Scientist: The target is the polymerase nucleotidyl transferase domain-containing protein from Mitsuaria sp. 7: MAWKVFRHAYAQPGRRSALIAELERLIDVLAPVAVVESLLVGGSFLDGRVRAPKDIDCGVFYRAVAGDAAPSGGLAAALGEAVRVARPRGVDARLVPVDAGAEVLIRMSAFLTNLYLAERPAAAGAGRGLLLVSMTREG

The starting design is an 80-residue minibinder: MRYLYVFKPKKDSEDDLTALLQLKDGSLIALYKDNKIKKYTPDSPGYEKALEKYEKAKEIPRKEEIKDEGNLTIVRFPIE

Structure prediction before any mutation:
Amino acid sequence: MAWKVFRHAYAQPGRRSALIAELERLIDVLAPVAVVESLLVGGSFLDGRVRAPKDIDCGVFYRAVAGDAAPSGGLAAALGEAVRVARPRGVDARLVPVDAGAEVLIRMSAFLTNLYLAERPAAAGAGRGLLLVSMTREG
Amino acid sequence: MRYLYVFKPKKDSEDDLTALLQLKDGSLIALYKDNKIKKYTPDSPGYEKALEKYEKAKEIPRKEEIKDEGNLTIVRFPIE
């Protein structure tokens, strides 16, 4: 699902649109040091029986911005602070570097997929425990 | 286009493969249930079997899509 389509699917004023606005704020805060390529959304945000989810659970797949824009104390510190600040705003983000080696990518992707699928309640084939959102950049 | 596939069995399965990632050189990185990683280069034992699973998964899932395939959920991550 494209990011534009995802936003429009939850454009109705309410808790979900507010959580998406906070997620967008996180993406904007990250932009100087990390380009977000995709999001793996899970948890109660996707559960249609939940009217007002407390948070949005997401894996945030990013590529580091090369150069001297990185803050003192390194990229990891800047990313950690951004995630920490977003959490009380309802964004439960887990950052996944797509450019830190194949073992990191495969382990993190498998971990988050299993984590979010395990949060699917036995409530009767609701069927949806994951949504993959692309920050599309077609060349 | 290269992909990462995560395979989540809905129930207990004899297949212990949990993820496959294709590298730029055509090698495959495989993750197994015991958290072990194996790299299959084209000249390695087991490469053809790993490639078969990768190519089969490529036929089923849509780009950016999650598919239920019977007793298996497949998640596709496009990478470049």

Where do they meet?

Colleague: The binder's strands lie against a target helical stretch from Ala102 to Ala118, with the target's Leu40, Phe61 and the region around Leu132 alongside. The surface is largely hydrophobic. All the structures and binding outcomes here are computed, not measured.

Scientist: Which better describes the binder's Leu4 to Phe variant: stronger than the starting baseline, or weaker?

Colleague: Weaker, by prediction. Leu4, on the first strand, rests against the target's Leu105, Ile106 and Ser109. Phe loses Leu105, so a flat ring seems to fit less well than branched leucine.

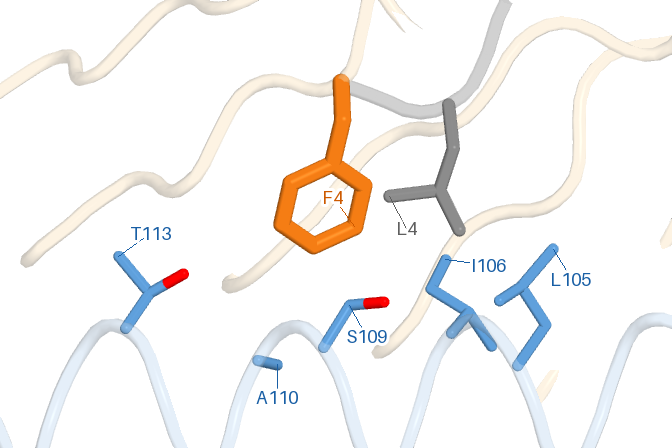
Leu4 to Phe near the target's Leu105, Ile106 and Ser109, with the old side chain gray, the new one orange and target residues blue. Dashes in these pictures mark polar contacts in a single prediction; the text counts only contacts that most of the models share.

Scientist: Should Arg76 to Asn be avoided?

Colleague: Yes, predicted binding drops. On the binder's sixth strand, either residue only grazes the target's Leu132, so the contacts don't explain the loss.

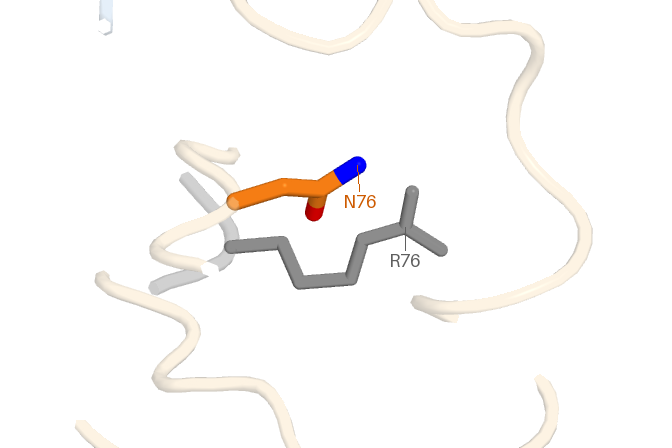
Arg76 to Asn, with no target residue close enough to draw.

Scientist: What's the binding verdict on Leu4 to Lys?

Colleague: Very unfavorable: predicted binding is much weaker, and the binder has no reliable placement. Putting a charge against the target's Leu105 and Ile106 probably spoils the hydrophobic fit that leucine provides.

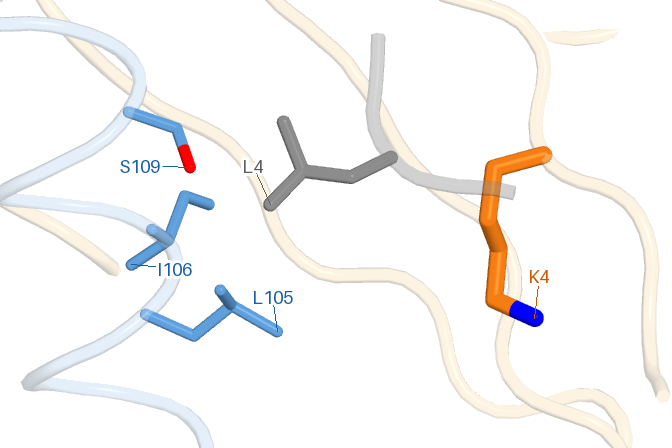
Leu4 to Lys, overlaid on the earlier pose beside the target's Leu105, Ile106 and Ser109.

Scientist: Tell me what Thr73 to Asp does to affinity for the target.

Colleague: It leaves predicted affinity about unchanged. Thr73, on the sixth strand, touches the target's Leu117, while Asp makes no lasting contact. The binder's Leu21 picks up the target's Ile106, which may compensate. The baseline keeps Thr.

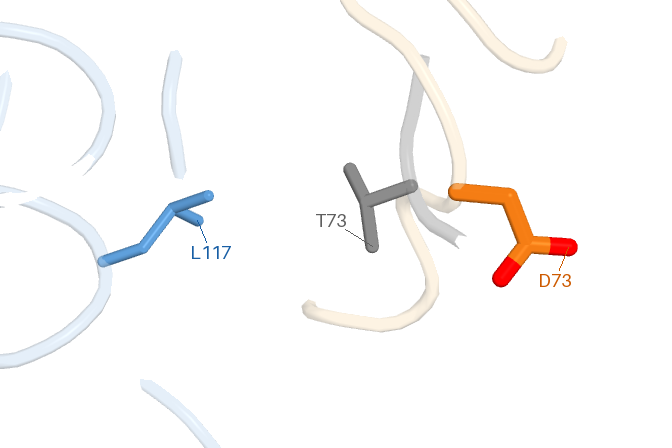
Thr73 to Asp beside the target's Leu117.

Scientist: Is the interaction likely to be reinforced by Arg76 to Leu?

Colleague: No, it's predicted to be badly undermined, with no dependable binding arrangement. Arginine only brushes the target's Leu132, so its value may lie within the binder itself.

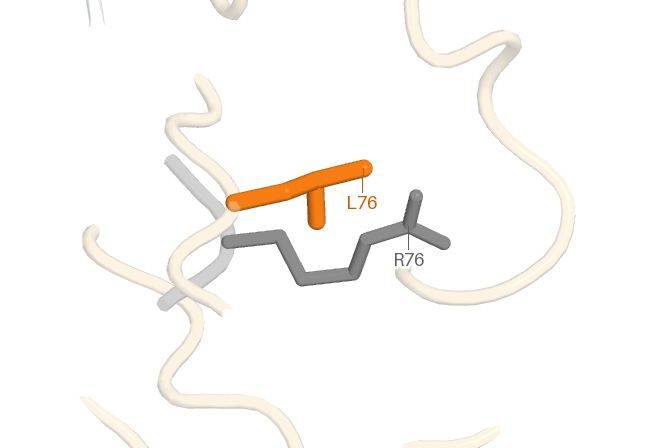
Arg76 to Leu, with no target residue within drawing range.

Scientist: Is binding lost with Ala19 to Tyr?

Colleague: Yes, predicted binding declines sharply. Ala19, on the second strand, sits against the target's Ile106. With Tyr the complex becomes uncertain, probably because the ring needs far more room than a methyl group.

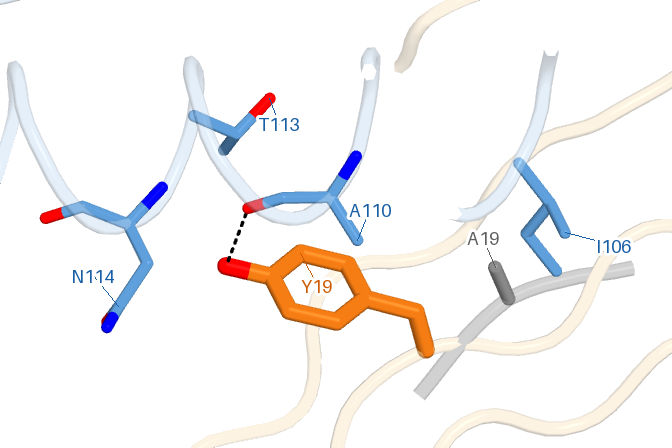
Ala19 to Tyr near the target's Ile106, Ala110, Thr113 and Asn114.

Scientist: Does Leu21 to Glu make a stronger binder than the baseline, or a weaker one?

Colleague: A stronger one, as modelled, and it becomes the baseline. Both side chains meet the target's Ala102 from the second strand. Elsewhere, the binder's Glu65 gains contact with the target's Leu132, so the benefit may be indirect.

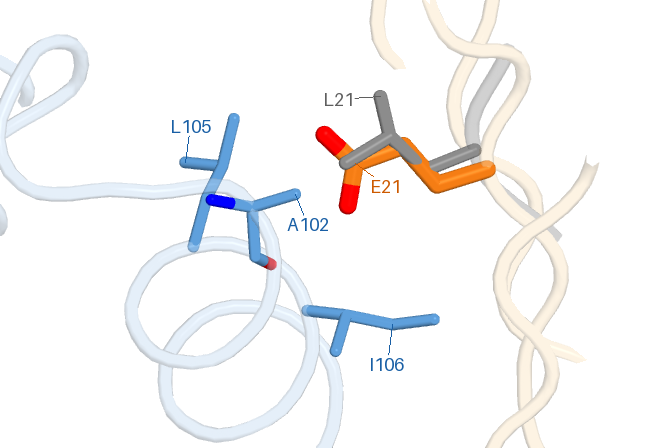
Leu21 to Glu near the target's Ala102, Leu105 and Ile106.

Scientist: Should Glu65 to Lys be avoided?

Colleague: Yes, computed binding drops steeply. Glu65 reaches the target's Leu132 from a loop, whereas Lys leaves the binder without a convincing position. A positive charge may be unwelcome here, though that contact alone doesn't show why.

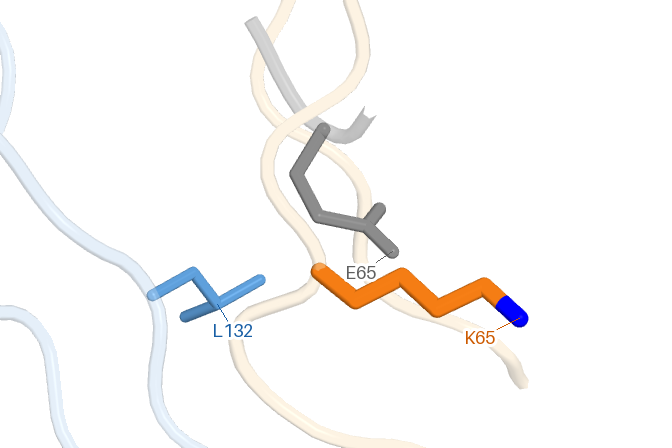
Glu65 to Lys, overlaid on the earlier pose beside the target's Leu132.

Scientist: What's the verdict on Leu20 to Ile?

Colleague: Indifferent: no real change in predicted binding. These similar hydrophobic residues both just skim the target's Ile106 from the second strand. Leu stays.

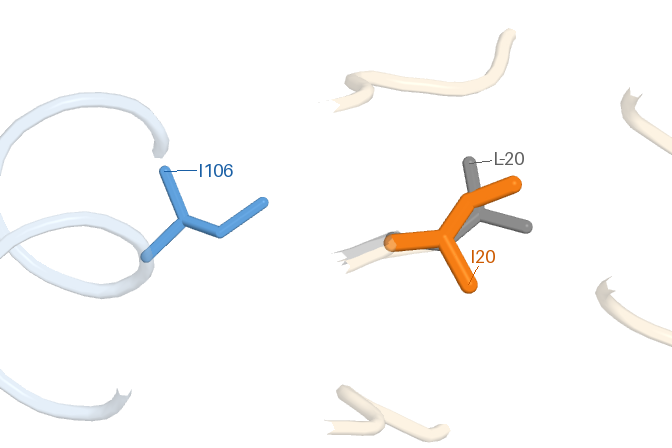
Leu20 to Ile near the target's Ile106.

Scientist: Tell me what Lys8 to Phe does to affinity.

Colleague: It lowers predicted affinity greatly, and no trustworthy complex emerges. Lys8, on the first strand, hydrogen-bonds to the target's Asn114 and leans on Leu117. Phe's side chain can't make that bond, which may matter in this baseline.

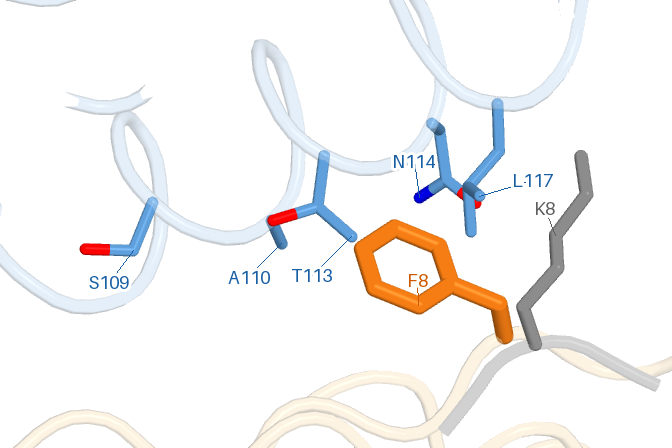
Lys8 to Phe, overlaid on the earlier pose near the target's Thr113, Asn114 and Leu117.

Scientist: Is the interaction likely to be reinforced by Glu65 to Phe?

Colleague: Yes, the prediction has it reinforced, and the mutation joins the baseline. Glu touches only the target's Leu132, while Phe spreads across Leu130, Leu131 and Leu132. An aromatic ring plausibly covers this greasy patch better than a charged group does.

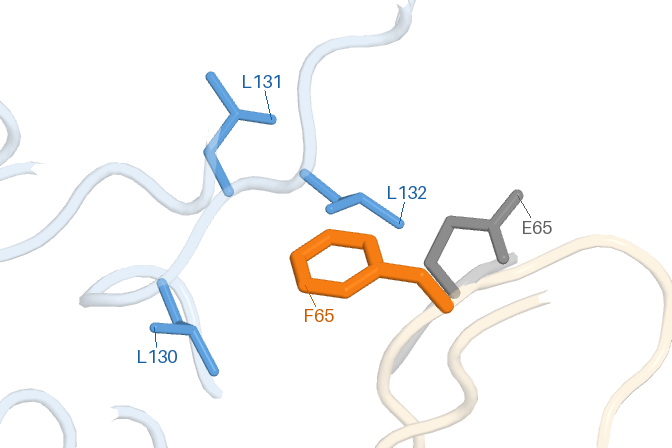
Glu65 to Phe beside the target's Leu130, Leu131 and Leu132.

Scientist: Is binding lost with Leu31 to Trp?

Colleague: Yes, predicted binding falls a long way. Leu31, on the third strand, nestles against the target's Ile106 and Arg107. With Trp the binder's placement is unresolved, suggesting that the indole is too bulky.

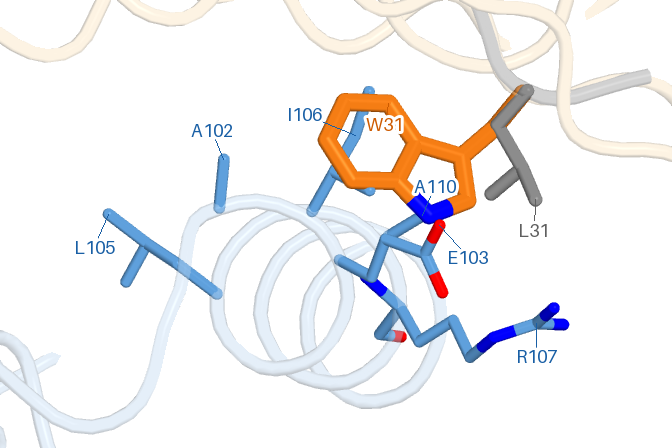
Leu31 to Trp, overlaid on the earlier pose near the target's Glu103, Ile106 and Arg107.

Scientist: Which better describes the Leu4 to His variant: stronger or weaker?

Colleague: Much weaker, by prediction, with no credible docking. Leucine's contacts with the target's Leu105, Ile106 and Ser109 appear to need both its shape and its hydrophobicity. The Phe ring costs something, and polar His and Lys cost more.

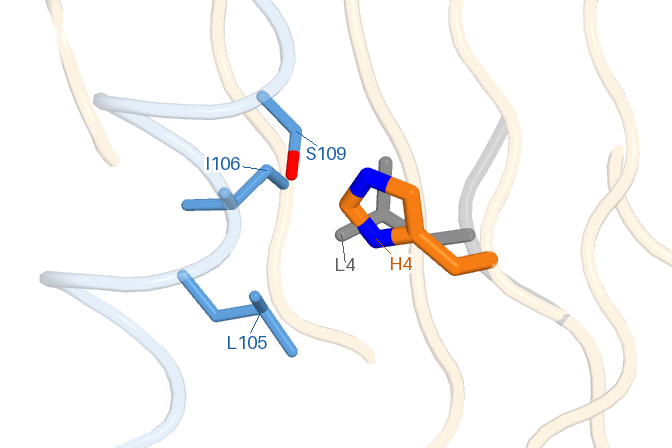
Leu4 to His, overlaid on the earlier pose beside the target's Leu105, Ile106 and Ser109.

Scientist: Should the binder's Pro61 to Thr be avoided?

Colleague: No, it boosts predicted binding and is carried into the baseline. Neither residue, in the binder's helix, makes a consistent target contact. Removing proline might relax the backbone leading to Phe65, but that's conjecture.

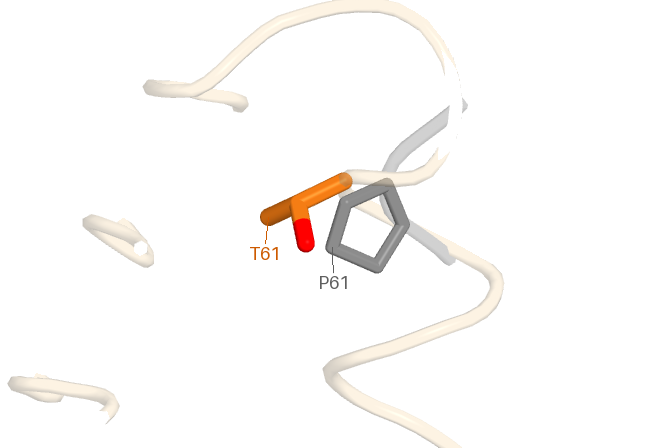
Pro61 to Thr, with no target residue near enough to show.

Scientist: What's the binding verdict on Arg76 to Tyr?

Colleague: Unfavorable: weaker predicted binding. Tyr, like Arg, hardly reaches the target's Leu132, but the binder's Ile66 loses the target's Leu130. Since Asn and Leu also fare worse, arginine may help hold the neighboring strands in place.

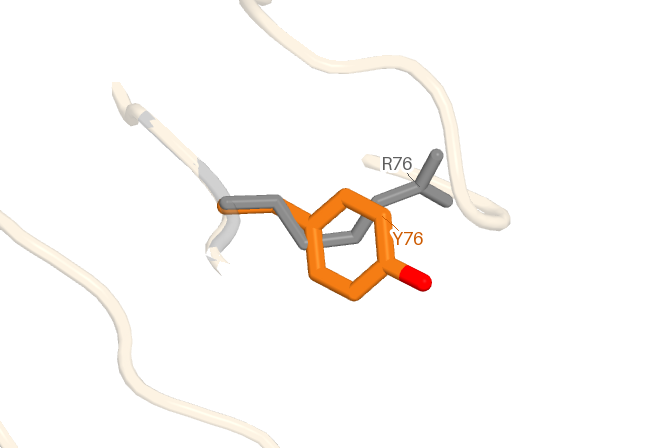
Arg76 to Tyr, with no target residue close enough to appear.

Scientist: Tell me what Lys8 to Phe does to affinity on the present baseline.

Colleague: It leaves predicted affinity about the same, so Lys stays. Lys8 now lies against the target's Asn114 and Leu117 without the hydrogen bond; Phe keeps those contacts and adds Ala118. The baseline has gained Phe65 and Thr61 since the earlier attempt and may depend less on this position. A mutation's effect can change with its background.

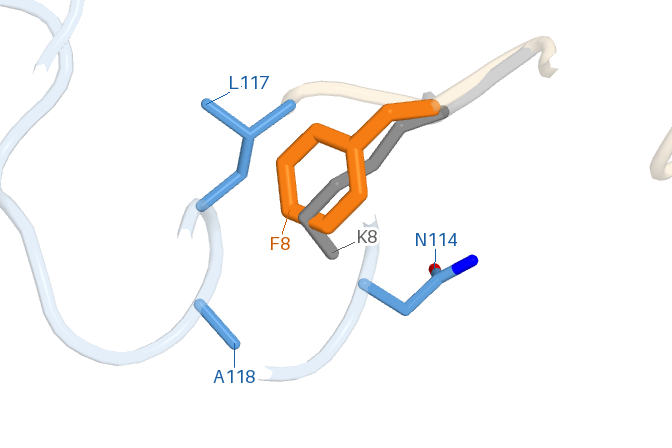
Lys8 to Phe beside the target's Asn114, Leu117 and Ala118.

Scientist: Is the interaction likely to be reinforced by Ala30 to Ile?

Colleague: No, it's predicted to stay much as it is. Either residue, on the third strand, has only marginal contact with the target's Ile106. The binder's Ile66 loses the target's Arg128 at no evident cost. Ala remains.

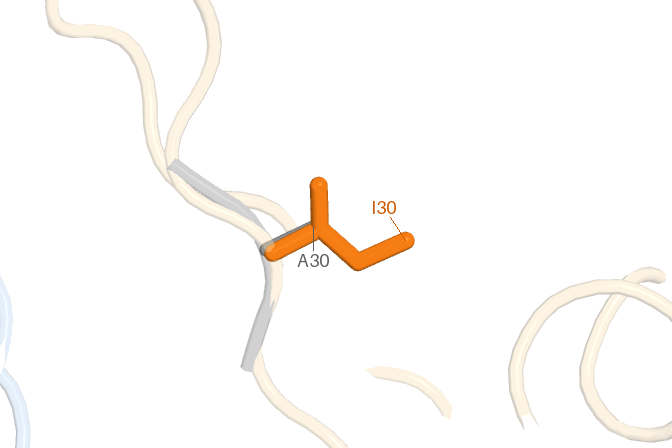
Ala30 to Ile, with no target residue in drawing range.

Scientist: Is binding lost with Glu21 to Met?

Colleague: No, predicted binding is preserved. Glu21 by now touches the target's Ala102 and Ile106, and Met adds Leu105. The extra hydrophobic contact brings no clear gain, so Glu stays and its charge doesn't appear essential.

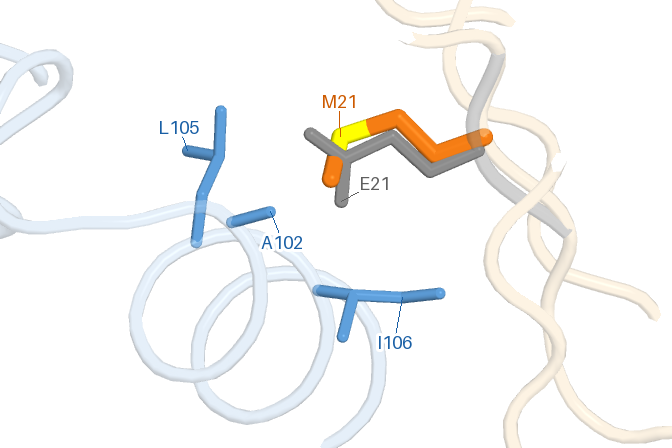
Glu21 to Met beside the target's Ala102, Leu105 and Ile106.

Scientist: Which design is best overall?

Colleague: The one combining Leu21 to Glu, Glu65 to Phe and Pro61 to Thr. Its modelled interface is confident, and it's predicted to bind far better than the start: MRYLYVFKPKKDSEDDLTALEQLKDGSLIALYKDNKIKKYTPDSPGYEKALEKYEKAKEITRKEFIKDEGNLTIVRFPIE

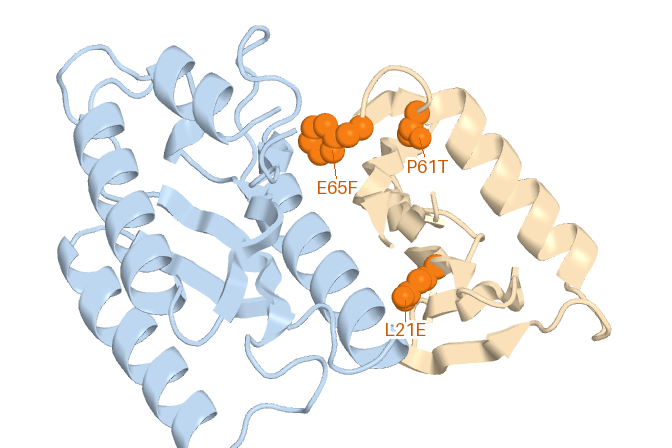
The whole final complex, with the target pale blue, the binder pale orange and side chains that differ from the start as orange spheres.

Scientist: So what does this target want from a binder?

Colleague: The predictions favor compact hydrophobic side chains around the target's Ile106, supplied by the binder's Leu4, Ala19, Ile29 and Leu31. They also favor an aromatic ring at binder position 65, over the target's Leu130 to Leu132.

Other binder residues contribute contacts but go untested. Val6 and Val75 meet the target's Thr113, Ile37 its Glu103 and Arg107, and Phe77 its Leu40, Phe61, Ser109 and Leu132. The binder's Asn35 hydrogen-bonds to the target's Arg107, and the binder's Asp68 forms a salt bridge with the target's Arg128.

Within the binder, the predictions prefer Arg76 and Thr61 despite little or no target contact, and Glu or Met at 21. They argue against rings or positive charge at 4, bulky aromatics at 19 and 31, and Lys at 65. Phe at 8 is tolerated only in the later background, and offers no predicted advantage there.